Interviewer: The target is a Rap1a/Tai family immunity protein from Alphaproteobacteria.

Target sequence: MKKLALMLALAGGPAAAQMITANELYDICAQTTDVEVAECYAYATGAHEAFSDAGRLGGLDKYCPPREASNAEIPRLFGQYLRQNQNTADWGASTVIYLALLDAYPCQ

Starting minibinder: MSELEEILKKIVEENAEEILKENEGKSEEELRKAFAKHVVKLIERVKEIIDDEDDLFDVRFEQADAFEANLLKRRREKQ

Backbone model:
Amino acid sequence: MKKLALMLALAGGPAAAQMITANELYDICAQTTDVEVAECYAYATGAHEAFSDAGRLGGLDKYCPPREASNAEIPRLFGQYLRQNQNTADWGASTVIYLALLDAYPCQ
Amino acid sequence: MSELEEILKKIVEENAEEILKENEGKSEEELRKAFAKHVVKLIERVKEIIDDEDDLFDVRFEQADAFEANLLKRRREKQ
């Protein structure tokens, strides 16, 4: 916990998206308070925007969400991916979101 | 009609006009961001019928997605 707080000073994308594990984000997204619901959406949406920008610039493999994808779909796909890939539970949450989006939204 | 579908329709009917009035003039992207605080009411109703935490996790976001889609559809139809 304290080591996690130490890493909050430097993030290469959405600052919040780089500092927690997939399992920690899953717990945040599972809560039902206004604060945690907003944190979950903000984290997931921020990670998606950063990875979409990186893909457009040629820095990462792209994924292709449908035009009407909602904010709520991203945490749902993240949760499904993590449950199916428990070996990623201690990985950075943003990395697991990226893998979930790649898996769910292949490009043609 | 499933119990989840009934919950969704009830929450939309009870809240849509107020939410759309509160967010009049916002873009669809801004309106999507504003839905998060209203999703809690939906989650509380879904929790009354789903005990499994992993099922609840998925269903609540599916319901939130459907709630958002319904509100956006209602707004587009008013235009």

Designer: Every structure and binding effect here is computed, not measured.

Interviewer: In the binder's third helix, Asp58 forms a salt bridge with target Arg83, and Asp65 hydrogen-bonds to target Ser70 near Glu73. Which way does predicted binding move with Asp58Val plus Asp65Pro?

Designer: Sharply downward, with no reliable placement on the target. Valine cannot form the bridge and proline may distort the helix, but their effects cannot be separated.

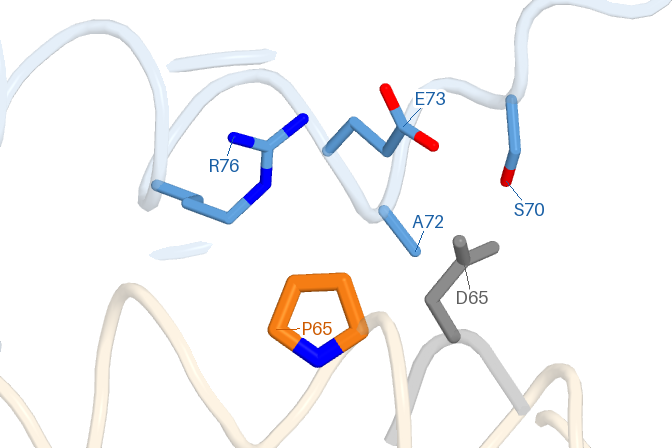
Asp65Pro beside target Ser70, Ala72 and Glu73, with the old side chain gray, the new one orange and target residues blue. Throughout, dashed lines are the polar contacts of just the one model drawn; the description keeps to bonds found in a majority of the models.

Interviewer: Binder Lys33, in helix two, grazes target Asn71, while Arg60, in helix three, hydrogen-bonds to the target backbone at Cys29, Ala30 and Gln31. Is Lys33Arg with Arg60Gly predicted to bind better than the start?

Designer: No, far worse, and its position is uncertain. Glycine removes the hydrogen-bonding side chain and loosens helices, a plausible cause, though Lys33Arg could contribute.

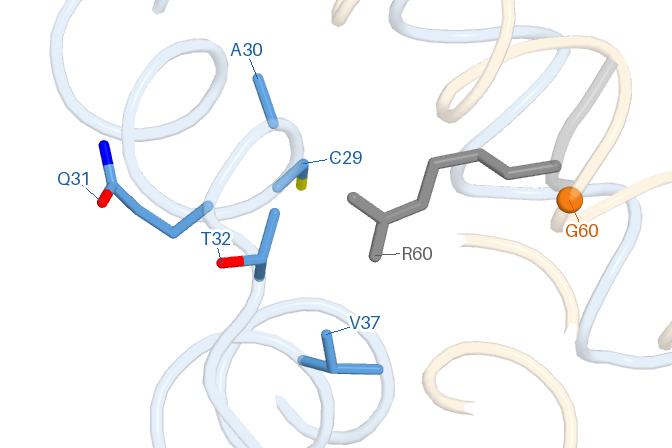
Arg60Gly beside target Cys29, Ala30 and Gln31.

Interviewer: Next come Arg60Lys, Phe61Trp and Asp65Ser. Binder Phe61, also in helix three, rests against target Cys29, Cys40, Tyr41, Ala72, Pro75 and Arg76. Is this mutant a weaker or stronger partner?

Designer: Stronger, the prediction suggests, so all three carry forward. Lys60 retains backbone bonds to target Cys29 and Gln31. Trp61 occupies much the same pocket, reaches target Val37 and hydrogen-bonds to the Cys29 backbone, which phenylalanine's ring cannot do. Ser65 bonds to target Ser70 and Glu73, replacing an acid that probably repelled Glu73. Any of these could help.

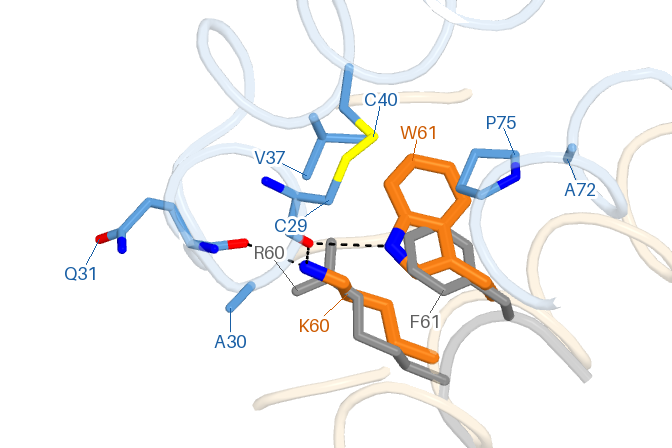
Phe61Trp and Arg60Lys among target Cys29, Gln31, Val37, Cys40 and Pro75.

Interviewer: Binder Glu68, in helix three, hydrogen-bonds to target Tyr41 and Ser70 and the backbone of Asn71 and Ala72. Would Glu68Val count as affinity-maturing?

Designer: No, predicted affinity erodes severely, and no convincing complex emerges. Valine's short, nonpolar side chain cannot accept those bonds, which likely anchor the helix.

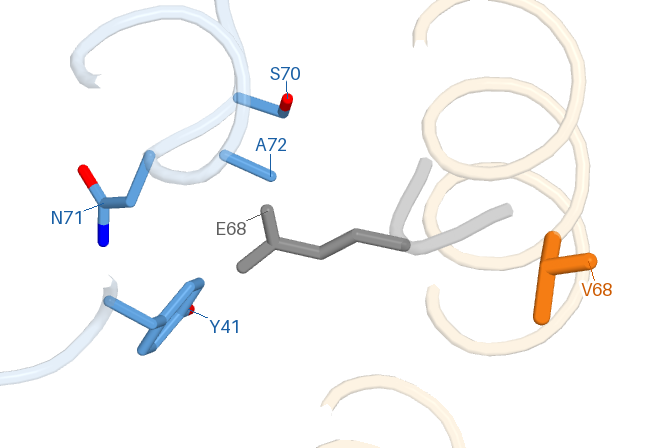
Glu68Val, overlaid on the earlier pose, near target Tyr41, Ser70, Asn71 and Ala72.

Interviewer: Binder Val40, in helix two, touches target Thr32, Thr33 and Asp34, and Ser65 bonds to target Ser70 and Glu73. How would you classify predicted binding with Val40His plus Ser65Phe?

Designer: Greatly decreased, with no dependable docking. Both put rings where small side chains fit closely, so either may cause crowding.

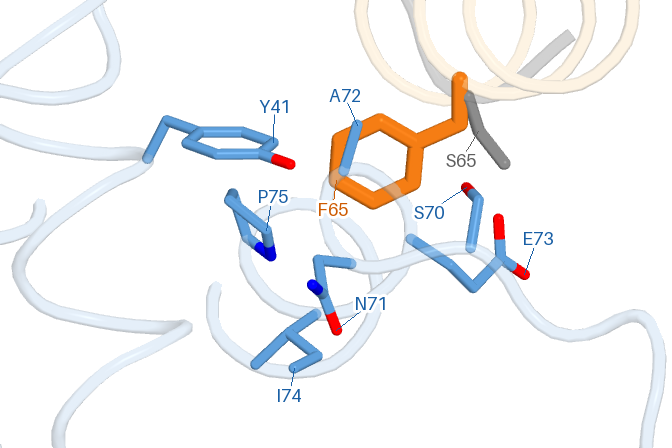
Ser65Phe, overlaid on the earlier pose, near target Ser70, Ala72 and Glu73.

Interviewer: Binder Glu62, in helix three, now only brushes target Arg76. Where does Glu62Ser take predicted binding?

Designer: Upward, and it is kept. Serine also just brushes that arginine. Binder Phe57 gains contact with target Pro75, while helix two loses some contacts. These shifts don't clearly explain the gain.

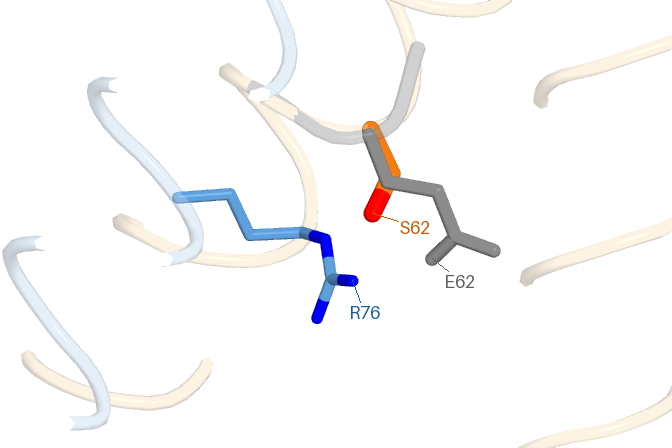
Glu62Ser beside target Arg76.

Interviewer: In the binder's second helix, Ala36 skims target Asp34 and Glu44 has no lasting contact. Is Ala36Pro with Glu44Lys expected to outbind the best design so far?

Designer: Yes, and both stay. Pro36 lies against target Tyr41, and Lys44 forms a salt bridge with target Asp34. Binder Val39 also reaches Tyr41, though binder Asp54 loses target Tyr26 and Arg83. Nonpolar packing and complementary charge could both contribute.

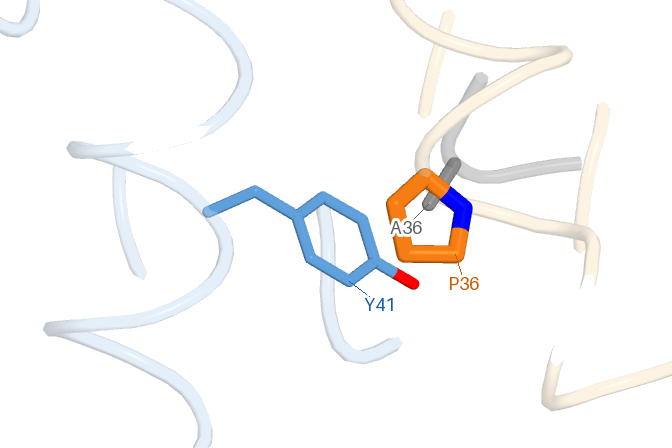
Ala36Pro beside target Tyr41, with the old binder overlaid on the new pose.

Interviewer: Binder Val39 and Glu68 both touch target Tyr41, with Glu68 also bonding to Ser70, Asn71 and Ala72. Does Val39Ile plus Glu68Asp make a weaker or stronger partner?

Designer: Weaker, by prediction. Ile39 merely grazes target Val37, and Asp68 holds only Ser70. Both let go of Tyr41, which may explain the decline.

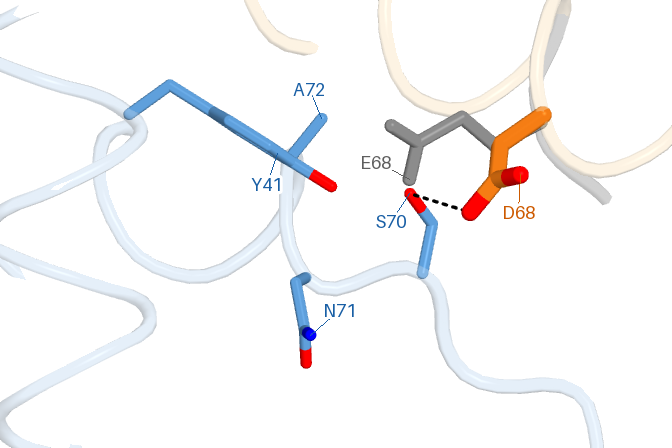
Glu68Asp near target Tyr41, Ser70, Asn71 and Ala72.

Interviewer: Binder Lys60 now bonds to the target backbone at Cys29 and Ala30 and leans on Thr32. Would Lys60Leu mature affinity?

Designer: No, computed affinity erodes. Leucine makes only glancing contact with Thr32. Those backbone carbonyls probably need a long hydrogen-bond donor, such as lysine or arginine.

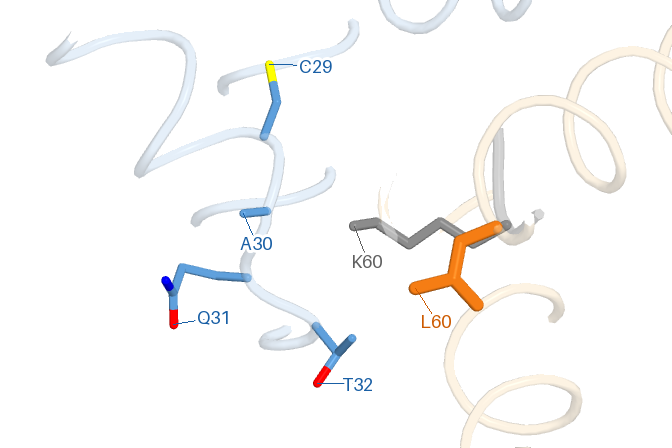
Lys60Leu beside target Cys29, Ala30 and Thr32.

Interviewer: Binder Phe57, in helix three, covers target Tyr26, Cys29, Ala30 and Gly79. With Phe57Leu, is predicted binding increased, decreased or unchanged?

Designer: Decreased, even though binder Asp58 gains a salt bridge with target Arg76. Leucine keeps the other contacts but misses Gly79, suggesting that this patch needs a broader side chain.

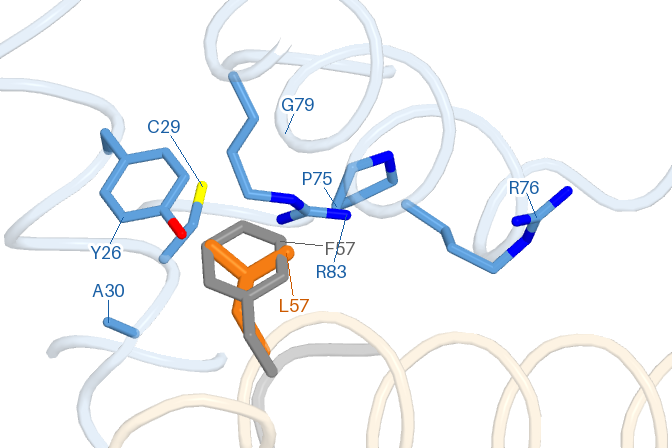
Phe57Leu among target Tyr26, Cys29, Ala30 and Gly79.

Interviewer: Binder Asp58 still pairs with target Arg83, and Ala64, along the same helix, lightly touches target Ser70 and Ala72. Which way does modelled binding go with Asp58Gly plus Ala64Ser?

Designer: Steeply down, with no trustworthy arrangement. Losing the bridge may matter again, but both mutations could also weaken the helix.

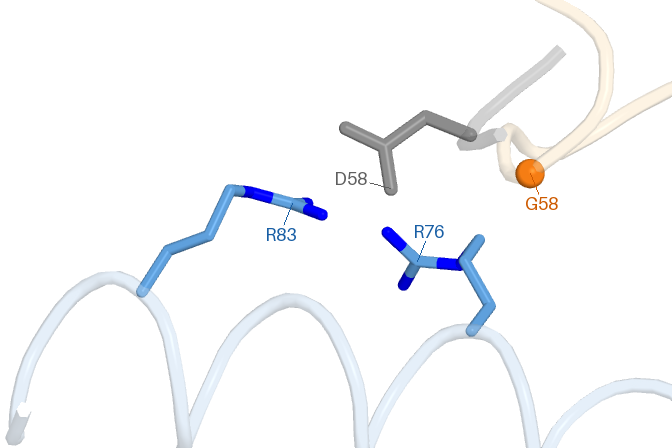
Asp58Gly, overlaid on the earlier pose, near target Arg76 and Arg83.

Interviewer: Binder Lys73, late in helix three, makes no persistent target contact. Is Lys73Arg a better binder in the prediction?

Designer: No, they're about on par, so lysine stays. Arginine keeps the charge and likewise finds no steady partner.

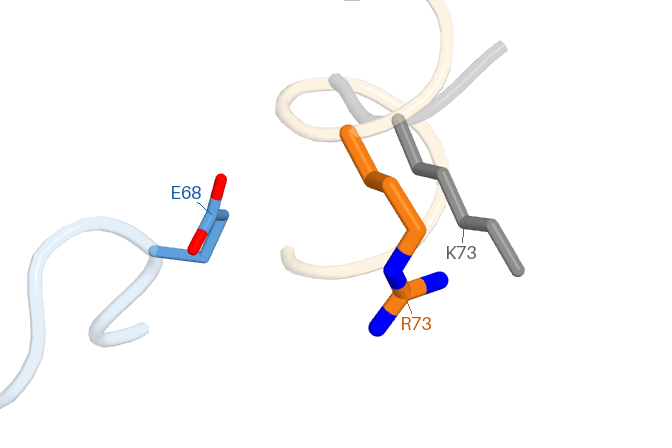
Lys73Arg near target Glu68.

Interviewer: Now Glu68Asp comes alone, at the binder residue bonded to target Tyr41, Ser70, Asn71 and Ala72. Weaker or stronger?

Designer: Much weaker, it appears from the model, which cannot place it reliably. Aspartate keeps the charge but is one carbon shorter, so reach probably matters. Why the drop was milder alongside Val39Ile is unclear.

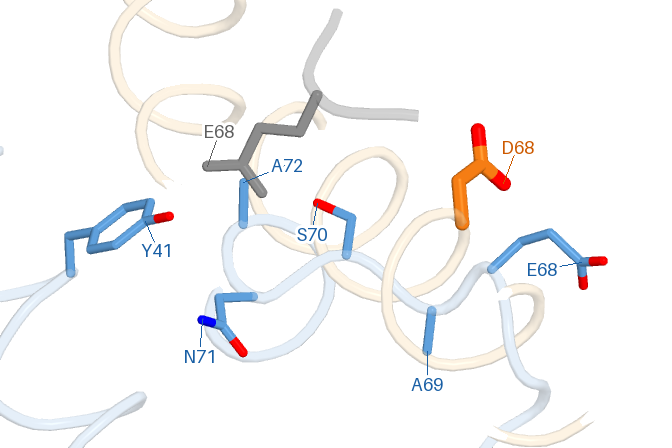
Glu68Asp, overlaid on the earlier pose, near target Tyr41, Ser70, Asn71 and Ala72.

Interviewer: The binder's Arg76, near the end of helix three, sits close to the like-charged target Arg67. Is Arg76Asn an affinity-maturing mutation?

Designer: No, expected affinity falls. Asparagine has no stable target contact, and binder Lys60 slips off target Thr32. Removing a repulsion should help, so perhaps the arginine also attracts nearby target Glu68.

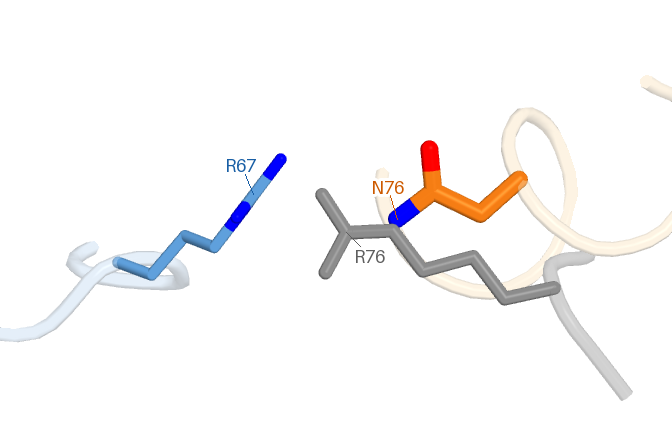
Arg76Asn near target Arg67.

Interviewer: Back at binder Phe57, over target Tyr26, Cys29, Ala30 and Gly79, how would you classify Phe57Trp?

Designer: Predicted binding is essentially unchanged, and phenylalanine remains. Tryptophan touches the same residues, so either aromatic ring seems broad enough.

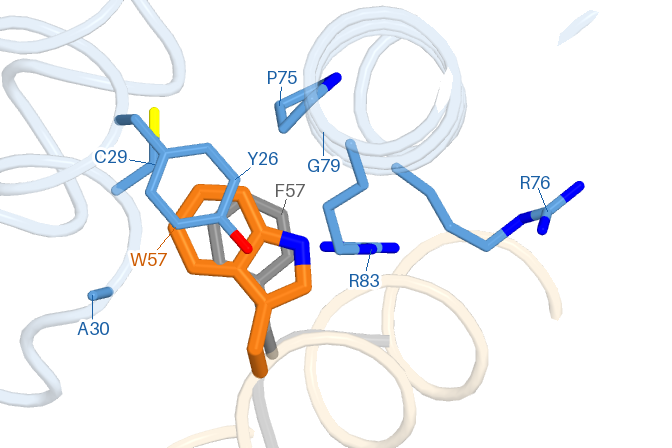
Phe57Trp among target Tyr26, Cys29, Ala30 and Gly79.

Interviewer: In helix three, binder Leu56 touches target Thr32, Phe57 covers that same patch, and Ser65 meets target Ala72 and Glu73. Where does predicted binding move with Leu56Lys, Phe57Ala and Ser65Phe?

Designer: Far downward, leaving the binding mode unresolved. Alanine probably uncovers the patch and Phe65 may crowd the target, but no mutation can be singled out.

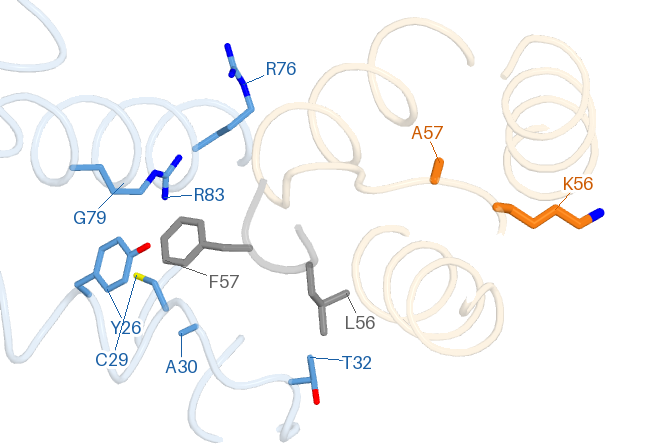
Phe57Ala and Leu56Lys, overlaid on the earlier pose, near target Tyr26, Cys29, Ala30, Thr32 and Gly79.

Interviewer: Binder Leu71, in helix three, has no regular target contact. Is Leu71Val predicted to bind better than the best design so far?

Designer: Yes, far better, and it carries forward. Valine has no regular target contact either, so the interface doesn't explain this. It might change how the binder's own helices fit together.

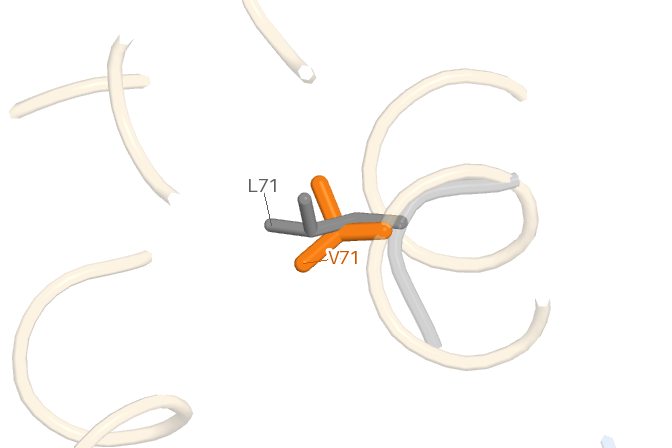
Leu71Val, with no target residue close enough to draw.

Interviewer: Neither binder Ile7, in helix one, nor Ala69, in helix three, steadily touches the target. Is Ile7Lys with Ala69Val weaker or stronger?

Designer: Apparently neither, by prediction, so they are not kept. Lys7 makes no steady contact and Val69 just grazes target Glu68 and Ser70. Binder Lys60 gains packing against target Ala30, while binder Arg76 loses a salt bridge with target Glu68, possibly an even trade.

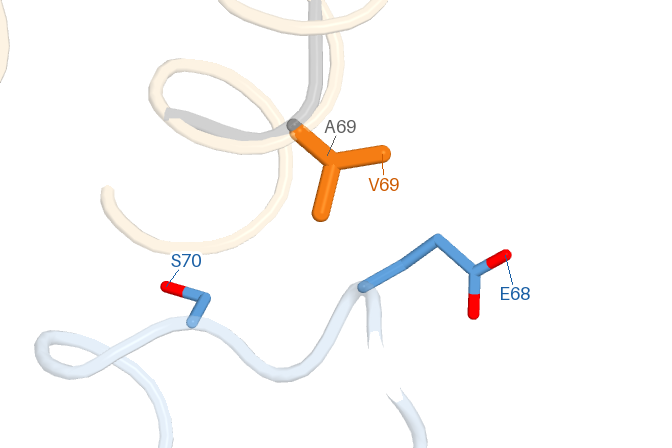
Ala69Val beside target Glu68 and Ser70.

Interviewer: Which design comes out best overall?

Designer: The one carrying Ala36Pro, Glu44Lys, Arg60Lys, Phe61Trp, Glu62Ser, Asp65Ser and Leu71Val. It is predicted to bind far better than the start, with a confidently modelled interface.

Final sequence: MSELEEILKKIVEENAEEILKENEGKSEEELRKAFPKHVVKLIKRVKEIIDDEDDLFDVKWSQASAFEANVLKRRREKQ

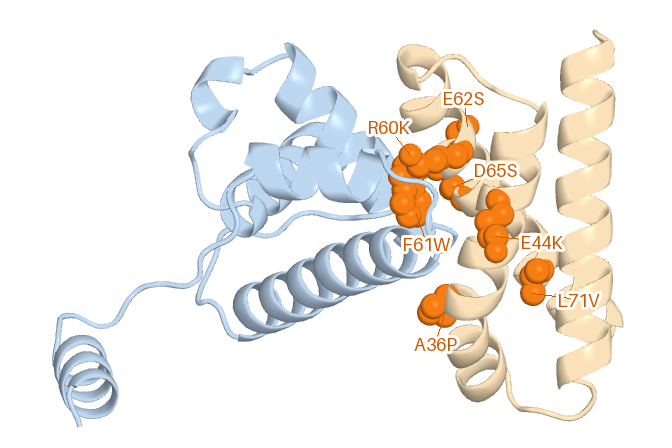
The final complex, with the target pale blue, the binder pale orange and side chains that differ from the start as orange spheres.

Interviewer: What does this target want from a binder?

Designer: In helix three, the predictions favor an aromatic ring at 57 over target Tyr26 and Gly79, a long donor at 60 for the backbone around target Cys29, and full-length glutamate at 68 for target Tyr41 and the Ser70 to Ala72 stretch. With evidence only from combined mutations, they also favor tryptophan at 61, serine at 65 and aspartate at 58 opposite target Arg83. The same caveat covers helix two, with compact nonpolar residues at 36, 39 and 40 and lysine at 44 facing target Asp34. Ser62, Val71 and Arg76 on the binder are favored for less evident reasons.

The predictions argue against shortening 68 or putting leucine at 57 or 60. More tentatively, they disfavor bulky rings at 40 and 65, and glycine or proline along the binding face of helix three.